# A helical minibinder on the strand-and-loop face of ribonuclease H

The binder covers a patch of ribonuclease H from Pleomorphomonadaceae where a proline-rich loop runs beside a short strand carrying a histidine, a glycine and a phenylalanine. Every structure and change in binding described here comes from computational prediction, with no laboratory measurement behind it.

Target: MPNTNHYPAIDITADSLNDALHLLPEGAAVSVFTDGAAEPSNPGPAGSAFVIVHEGTEIATWSEHIGFTTNNIAELTPAIRALELLSERTDLTISIFSDSQYLVNGMNQWLRTWKATGWRNAARKPVKNRELWERLDELANRFPTLEWRWIKGHIGHRWNERADGLANAATWKTTKAAVA

Starting binder: MEEVLEKYQESFDLFLEIMEEQEDFDEEELEIILKEYLFYVKQLFGEDEEEIFEDLKKKIKNYFEEFLKSR

This is the structural model for those sequences.
């Protein structure tokens, strides 16, 4: 039954991720595909998701309805959550894949500038979502081998499409349409 | 009862926060956001809470109209 801030979504338990992580060799390479959506408006009902892949096999997924908020927040959230859950294995070699230029450019380019200039953007306004960016920075610094890769969305990339489906289901937009 | 009043207040407060952050949206975009927000919030109230939701909806719509006038 739907409630105030949560619908049932496709989700993993902490136990299932821990089991998968314990099986990975030291320094194993994992790919994390993140996605977020706010639909049908922005801000709007929003969902976030990630898929963790090792050697071509999906080893974990996560998704969550994150309330009525912006697509940018929906894109940052799964990266934060993935790194939080992976923090017991900072030895892993992690590649984060996202179709969000906001997330990828933020982590690869803008964050360094924002920290150096007191968190003001090019228009000299305070950078939006500063607290989430600071959390991402803190988490990312725990991993010696972490990279952020942009991928073009909606072109048939298997794991990007998987994350996209989970994020969109978590927005509740499909449930809203079916009820109407 | 107290849980329903908390839902009411939280839903109204969130709408205020959302509207304060819409610096560059035109009226048409804001009306879409209002429509989607009211539909979203309606899902938080059960069938036995419809009268409370309708009061919240009225309050949100009144705030929205005053917001548009102040811009």
């Amino acid at each position: 039954m739907p409630n105030t801030n949560h619908y049932p979504a496709i989700d993993i338990t902490a136990d299932s991720l821990n089991d998968a992580l314990h099986l990975l060799p030291e320094g194993a390479a994992v790919s994390v595909f993140t996605d977020g959506a706010a639909e049908p408006s922005n801000p709007g009902p929003a969902g976030s998701a990630f898929v963790i892949v090792h050697e071509g096999t999906e080893i974990a997924t996560w998704s969550e309805h994150i309330g009525f908020t912006t697509n940018n927040i929906a894109e940052l959230t799964p990266a934060i959550r993935a790194l939080e859950l992976l923090s017991e294995r900072t030895d892993l070699t992690i590649s984060i894949f996202s179709d969000s230029q906001y997330l990828v450019n933020g982590m690869n380019q803008w964050l360094r500038t924002w920290k150096a200039t007191g968190w003001r953007n090019a228009a000299r306004k305070p950078v939006k979502n500063r607290e989430l960016w600071e959390r991402l920075d803190e988490l990312a610094n725990r991993f010696p081998t972490l990279e952020w890769r942009w991928i073009k969305g909606h072109i048939g990339h298997r794991w990007n499409e998987r994350a996209d489906g989970l994020a969109n289901a978590a927005t509740w937009k499909t449930t809203k349409a079916a009820v109407a | 009862m107290e849980e329903v009043l908390e839902k009411y207040q939280e839903s109204f407060d969130l709408f205020l926060e959302i509207m304060e952050e819409q610096e560059d949206f035109d009226e048409e975009e804001l009306e879409i956001i209002l429509k989607e927000y009211l539909f979203y919030v309606k899902q938080l109230f059960g069938e036995d809470e419809e009268e409370i939701f309708e009061d919240l909806k009225k309050k949100i719509k009144n705030y929205f109209e005053e917001f548009l006038k102040s811009r």

The binder's second helix lies across target Pro40, Ser41, Pro43, Pro45 and Phe68, and its Tyr40 hydrogen-bonds to target His65. The first helix and the connecting loop add contacts from the side. Each candidate is built on the current lead and compared with it; edited residues always belong to the binder.

## Around Pro43 and Phe68

The first candidate combines Gln22 to Met, Ile33 to Asp and Glu36 to Phe. Gln22 and Ile33 rest on target Pro43, and Glu36 on Pro40, Ser41 and Phe68. The set is predicted to be very harmful, leaving no reliable placement for the binder. A carboxylate against proline is a plausible cause, as is crowding by the new ring.

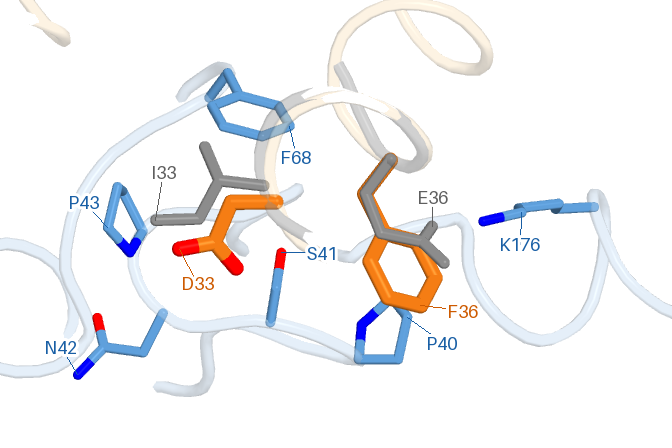
Glu36 to Phe and Ile33 to Asp, overlaid on the earlier pose near Pro40, Ser41, Pro43 and Phe68, with old side chains gray, new ones orange and target residues blue. Here and below, any dashes link polar atoms that lie close in one sampled model; the discussion ignores those that don't recur across predictions.

Next come Gln22 to Leu, Ile32 to Thr and Phe39 to Glu. Gln22 touches target Pro43, Ile32 grazes Ser41, and Phe39 has no steady partner. These edits are predicted to be harmless, though no gain. Leu22 keeps Pro43, Thr32 and Glu39 make no lasting contact, and a shift brings binder Ile33 onto Phe68. Position 22 apparently does not need its amide.

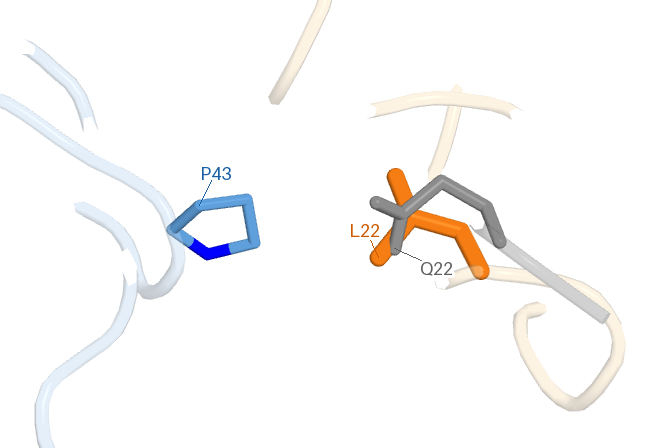
Gln22 to Leu beside target Pro43.

Tyr37 to Phe removes the hydroxyl from a ring lying on target Phe68, while Phe39 to Gln changes a side chain with no regular contact. The computed effect is neutral. Phe37 stays on Phe68, and binder Ile18 reaches Pro43 as the pose moves, so the hydroxyl seems dispensable.

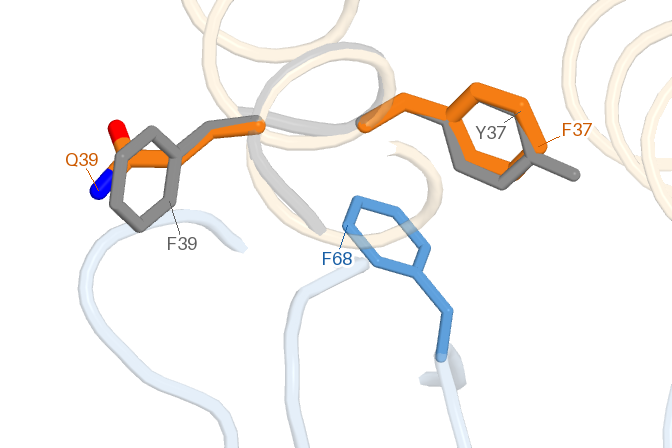
Tyr37 to Phe and Phe39 to Gln near target Phe68, with the old binder overlaid on the new pose.

In the first helix, Lys7 to Glu, away from the interface, accompanies Ile18 to Tyr, which replaces a contact with target Phe68. The pair is computed to be unfavorable, and the pose becomes uncertain. Tyrosine may be too bulky here, although the charge reversal could contribute.

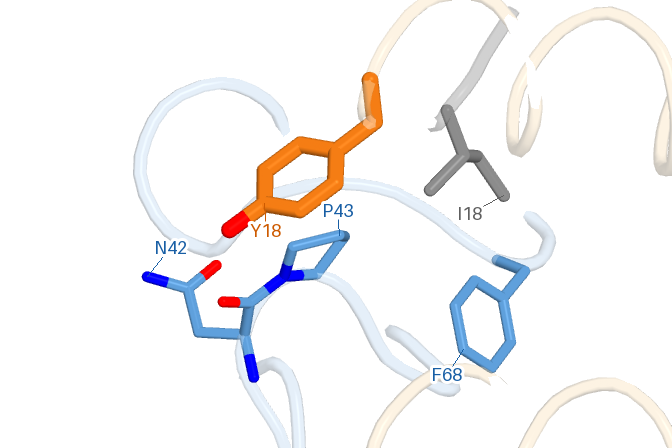
Ile18 to Tyr, overlaid on the earlier pose beside target Asn42, Pro43 and Phe68.

Another candidate joins Leu14 to Phe with Tyr37 to Phe; Leu14 only brushes target Phe68, while Tyr37 packs against it. This is predicted to be harmful, with no dependable pose. Since Phe37 is tolerated in an earlier candidate, suspicion falls on the extra bulk at 14.

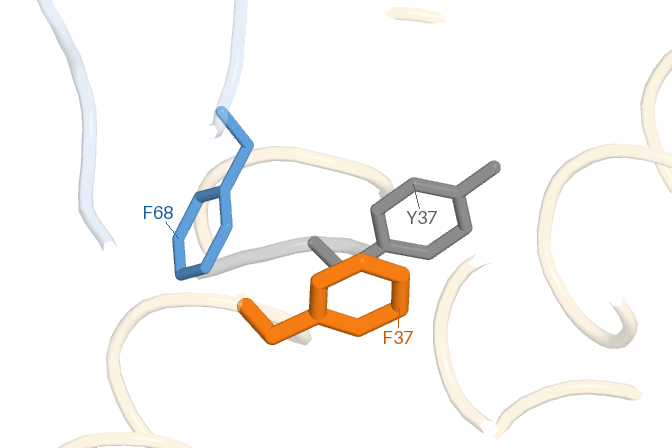
Tyr37 to Phe next to target Phe68.

Phe25 to Tyr alters a contact with target Pro43, and Glu36 to Asn alters one with Pro40, Ser41 and Phe68. Together they are predicted to be harmless. Tyr25 hydrogen-bonds to the Asn42 backbone, and Asn36 to Ser41 while keeping Pro40 and Phe68. The new bonds bring no net gain, perhaps because they merely replace bonds to water.

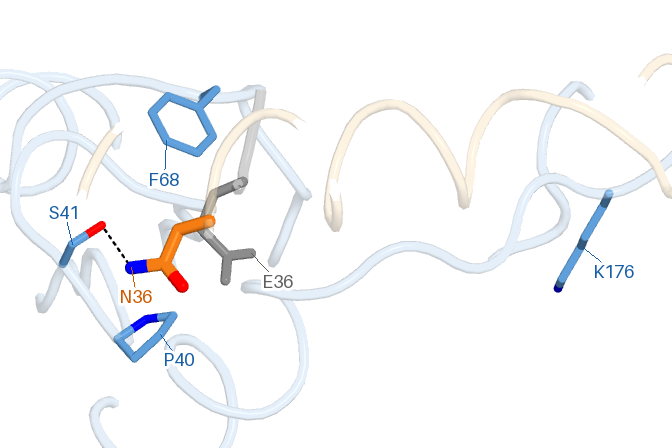
Glu36 to Asn among target Pro40, Ser41 and Phe68.

Ile33, on target Pro43, then changes to Thr, and Leu44, which lacks a steady contact, to Trp. The result is computed to be unfavorable, and the binder has no well-defined position. A hydroxyl may suit the proline poorly, or the indole may not fit.

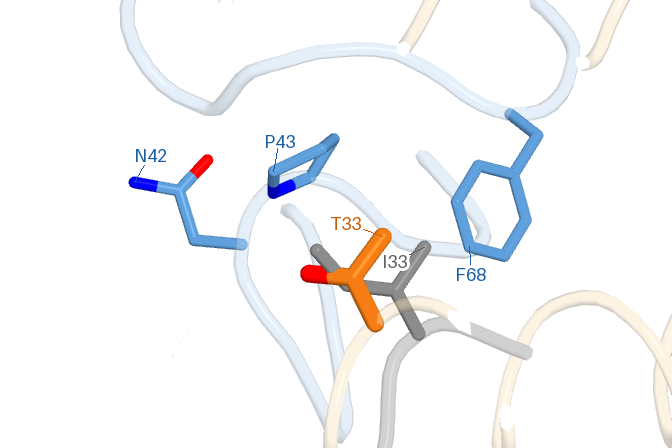
Ile33 to Thr near target Asn42, Pro43 and Phe68.

## The strand and its flanking loop

Leu14 to Trp and Tyr37 to His change residues that respectively graze and pack on target Phe68. With them comes Tyr40 to Leu, replacing the ring that covers Pro45, His65, Gly67 and Phe68. The combination is predicted to be severely harmful, and no trustworthy pose emerges. Leucine cannot hydrogen-bond to His65 and probably covers the flat surface at Gly67 less well, but the other edits may share the blame.

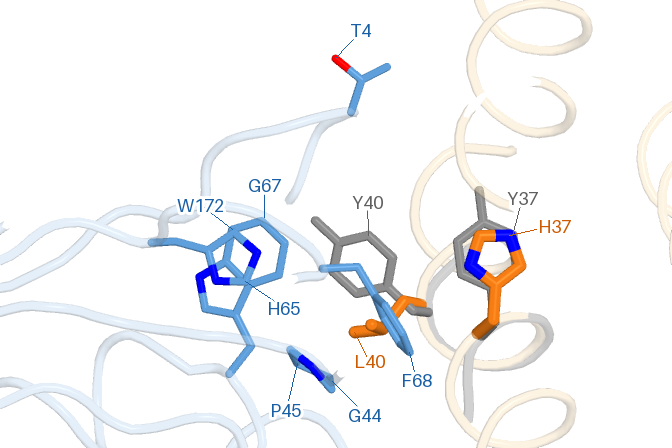
Tyr40 to Leu and Tyr37 to His, overlaid on the earlier pose by target Pro45, His65, Gly67 and Phe68.

Lys7 to His, off the interface, is paired with Phe25 to Ser, which removes a ring from target Pro43. The prediction is that this is harmless. The pose shifts and neither new residue holds a contact, suggesting that this lead depends little on Phe25.

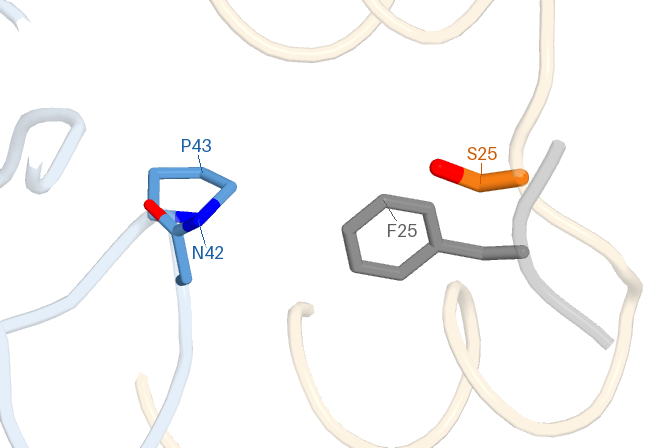
Phe25 to Ser beside target Asn42 and Pro43.

The following candidate carries Leu14 to Phe at the margin of target Phe68, Gln22 to Arg at Pro43, and Tyr37 to Ala, directly on Phe68. It is computed to be strongly unfavorable, with no credible pose. Losing the ring at 37 probably leaves a gap, possibly compounded by Phe14 or the new charge.

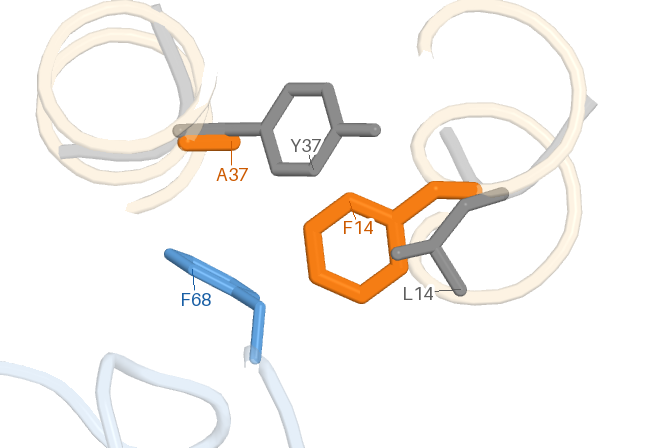
Leu14 to Phe and Tyr37 to Ala, overlaid on the earlier pose around target Phe68.

## The second helix along the proline loop

Ile32 to Leu changes a residue that just reaches target Ser41, and Glu36 to Val changes the one over Pro40, Ser41 and Phe68. The pair is predicted to be very helpful and becomes the current lead. Leu32 packs against Ser41, and Val36 keeps the glutamate's partners while adding Pro45 and Trp172. As the binder resettles, its Phe15 meets Phe68 and its Ile18 moves from Phe68 to Pro43 and Thr69. A compact nonpolar side chain probably fits among these rings without the cost of burying a charge, though neither edit is tested alone.

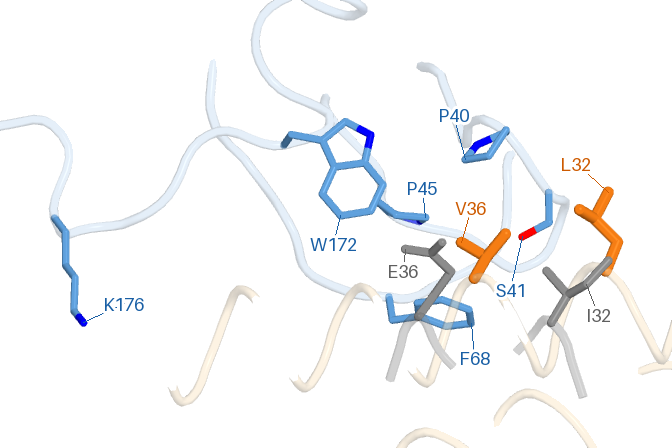
Glu36 to Val and Ile32 to Leu among target Pro40, Ser41, Pro45, Phe68 and Trp172.

On this lead, Ile33 touches target Asn42, Pro43 and Phe68, Phe39 lies on Trp172, and Gln43 skims the same tryptophan. Ile33 to Val, Phe39 to Met and Gln43 to His are together computed to be favorable, and all are carried forward. Val33 retains Pro43 and Phe68, while Met39 only grazes Trp172. His43 packs against Trp172 and Thr174 and hydrogen-bonds to the Trp172 backbone. An imidazole that can both pack and bond is the likeliest source of the gain, but its share is not isolated.

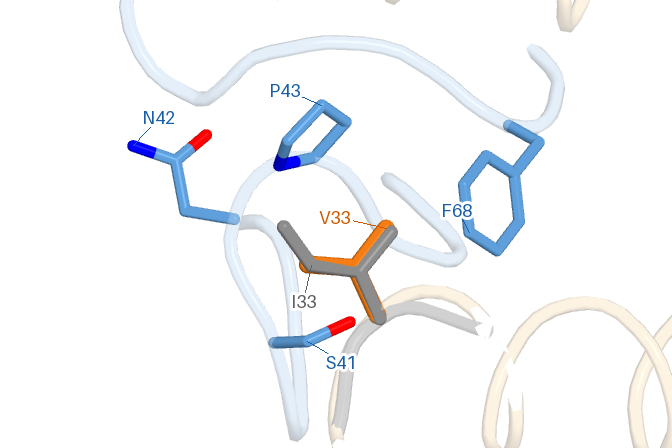
Ile33 to Val beside target Ser41, Asn42, Pro43 and Phe68.

## The rim of the interface

Lys7 to Arg and Lys35 to Glu, both at positions without stable contacts, accompany Phe25 to Glu, on target Pro43. The set is predicted to be highly harmful. Arg7 brushes Lys176, and neither glutamate finds a partner. The pose shifts: binder Phe15 leaves Phe68, and Ile18 returns there from Pro43 and Thr69. Ser25 is tolerated in the starting design, so the trouble may be the added negative charge or a greater reliance on Phe25 in this pose.

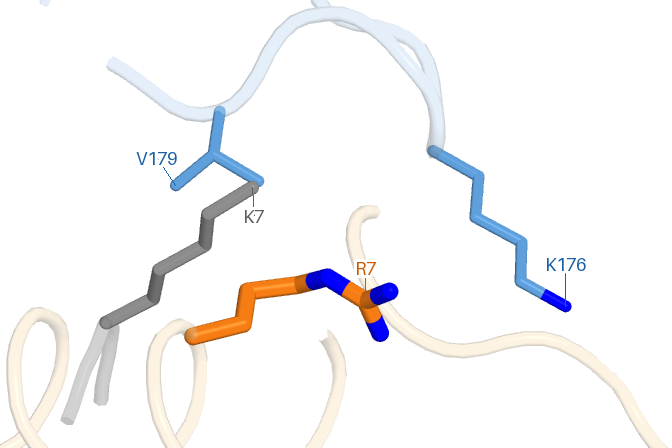
Lys7 to Arg near target Lys176 and Val179.

Lys7 to Arg also appears with Glu29 to Lys; neither old residue steadily touches the target. This candidate is predicted to be harmless. Arg7 stays free and Lys29 barely reaches Asn42, so Arg7 alone is unlikely to explain the preceding loss.

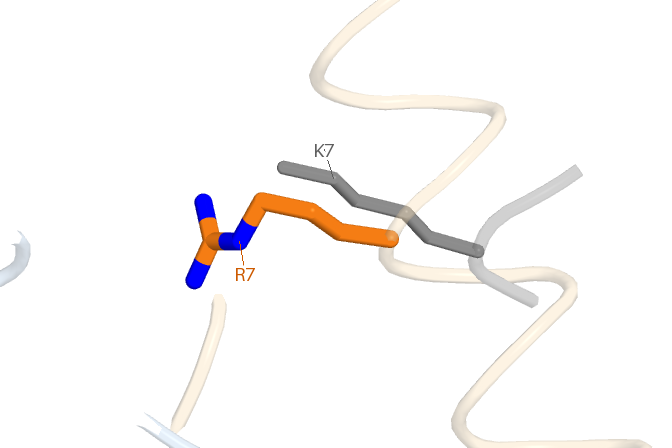
Lys7 to Arg, with no target residue close enough to be drawn.

Lys7 to Arg is then combined with Glu23 to Arg and Gly46 to Arg. Of the old residues, only Glu23 meets the target, lightly, at Lys128. The trio is computed to be very unfavorable. None of the arginines holds a contact, binder Phe15 again loses Phe68, and Ile18 slips back onto it. Arg23 may repel Lys128, or the loop may need its glycine.

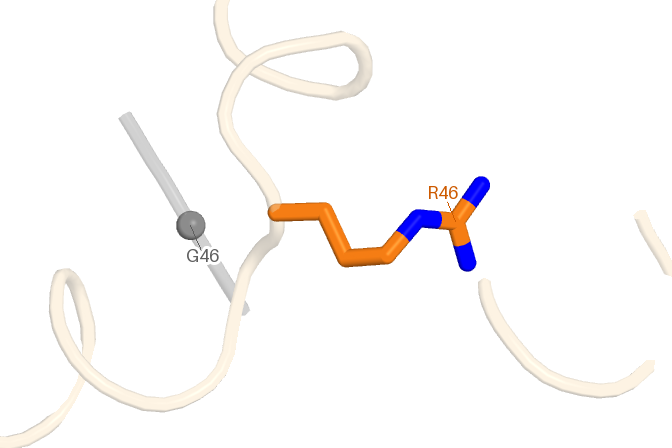
Gly46 to Arg, with no target residue within drawing range.

Gly46 to Arg and Asp48 to Glu both change loop residues that stand clear of the target. Their predicted effect is strongly harmful. The new side chains also stand clear, yet binder Leu32 loses Ser41, and His43 and Leu44 lose Thr174. Direct contacts at the edited sites do not explain this. Both Arg46 candidates fare badly, hinting that glycine permits a turn that positions the helix.

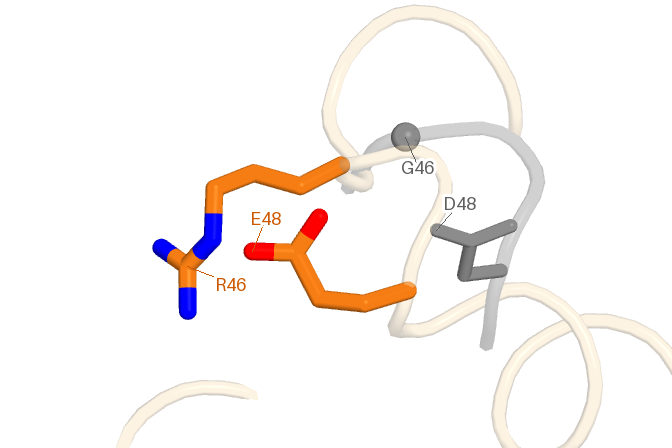
Gly46 to Arg and Asp48 to Glu, with no target residue near enough to show.

## The central contacts

Val33 to Ile acts at target Pro43 and Phe68, and Val36 to Glu at Pro40, Ser41, Pro45 and Phe68. Tyr40 to His replaces the ring that bonds to His65 and spans Pro45, Gly67, Phe68, Trp172 and Thr174. This candidate is computed to be highly unfavorable and has no reliable pose. Ile33 serves well in earlier leads, so the restored charge and the smaller ring are the likelier causes.

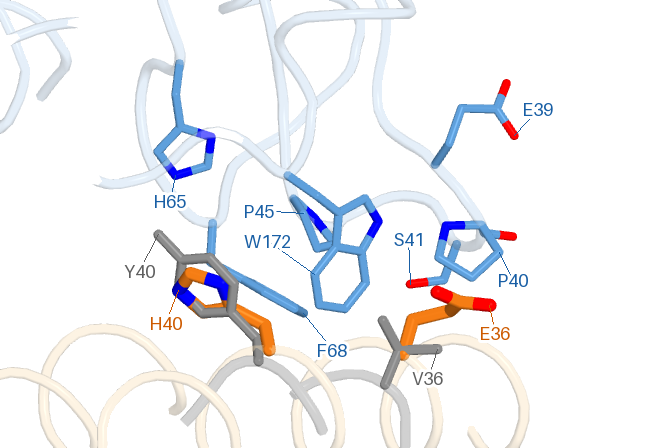
Tyr40 to His and Val36 to Glu, overlaid on the earlier pose near target Pro40, Pro45, His65, Phe68 and Trp172.

## What this surface asks of a binder

The best design carries Leu32, Val33, Val36, Met39 and His43. Its modelled interface is confident, and it is predicted to be much better than the start.

Final binder: MEEVLEKYQESFDLFLEIMEEQEDFDEEELELVLKVYLMYVKHLFGEDEEEIFEDLKKKIKNYFEEFLKSR

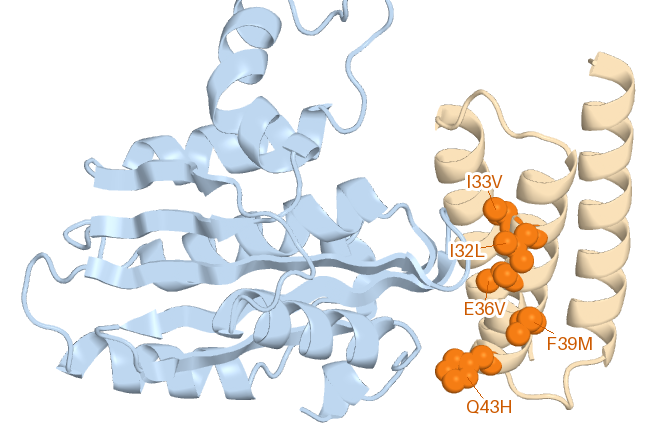
The whole final complex, with the target pale blue, the binder pale orange and side chains that differ from the start as orange spheres.

The predictions favor a mostly nonpolar helix face over target Pro40, Pro43, Pro45 and Phe68: leucine at binder position 32, compact branched hydrocarbons at 33 and 36, and a tyrosine or phenylalanine at 37. Binder Phe15 and Ile18 support it from the first helix, with Gln22 and Phe25 flanking Pro43. The favored polar contacts come from rings that also pack, Tyr40 at target His65 and His43 at Trp172.

They argue against larger rings at binder positions 14 and 18, polar side chains at 33, glutamate or phenylalanine at 36, glutamate at 25, and replacing Tyr40 or Gly46. Each of these warnings is an inference from candidates carrying several edits.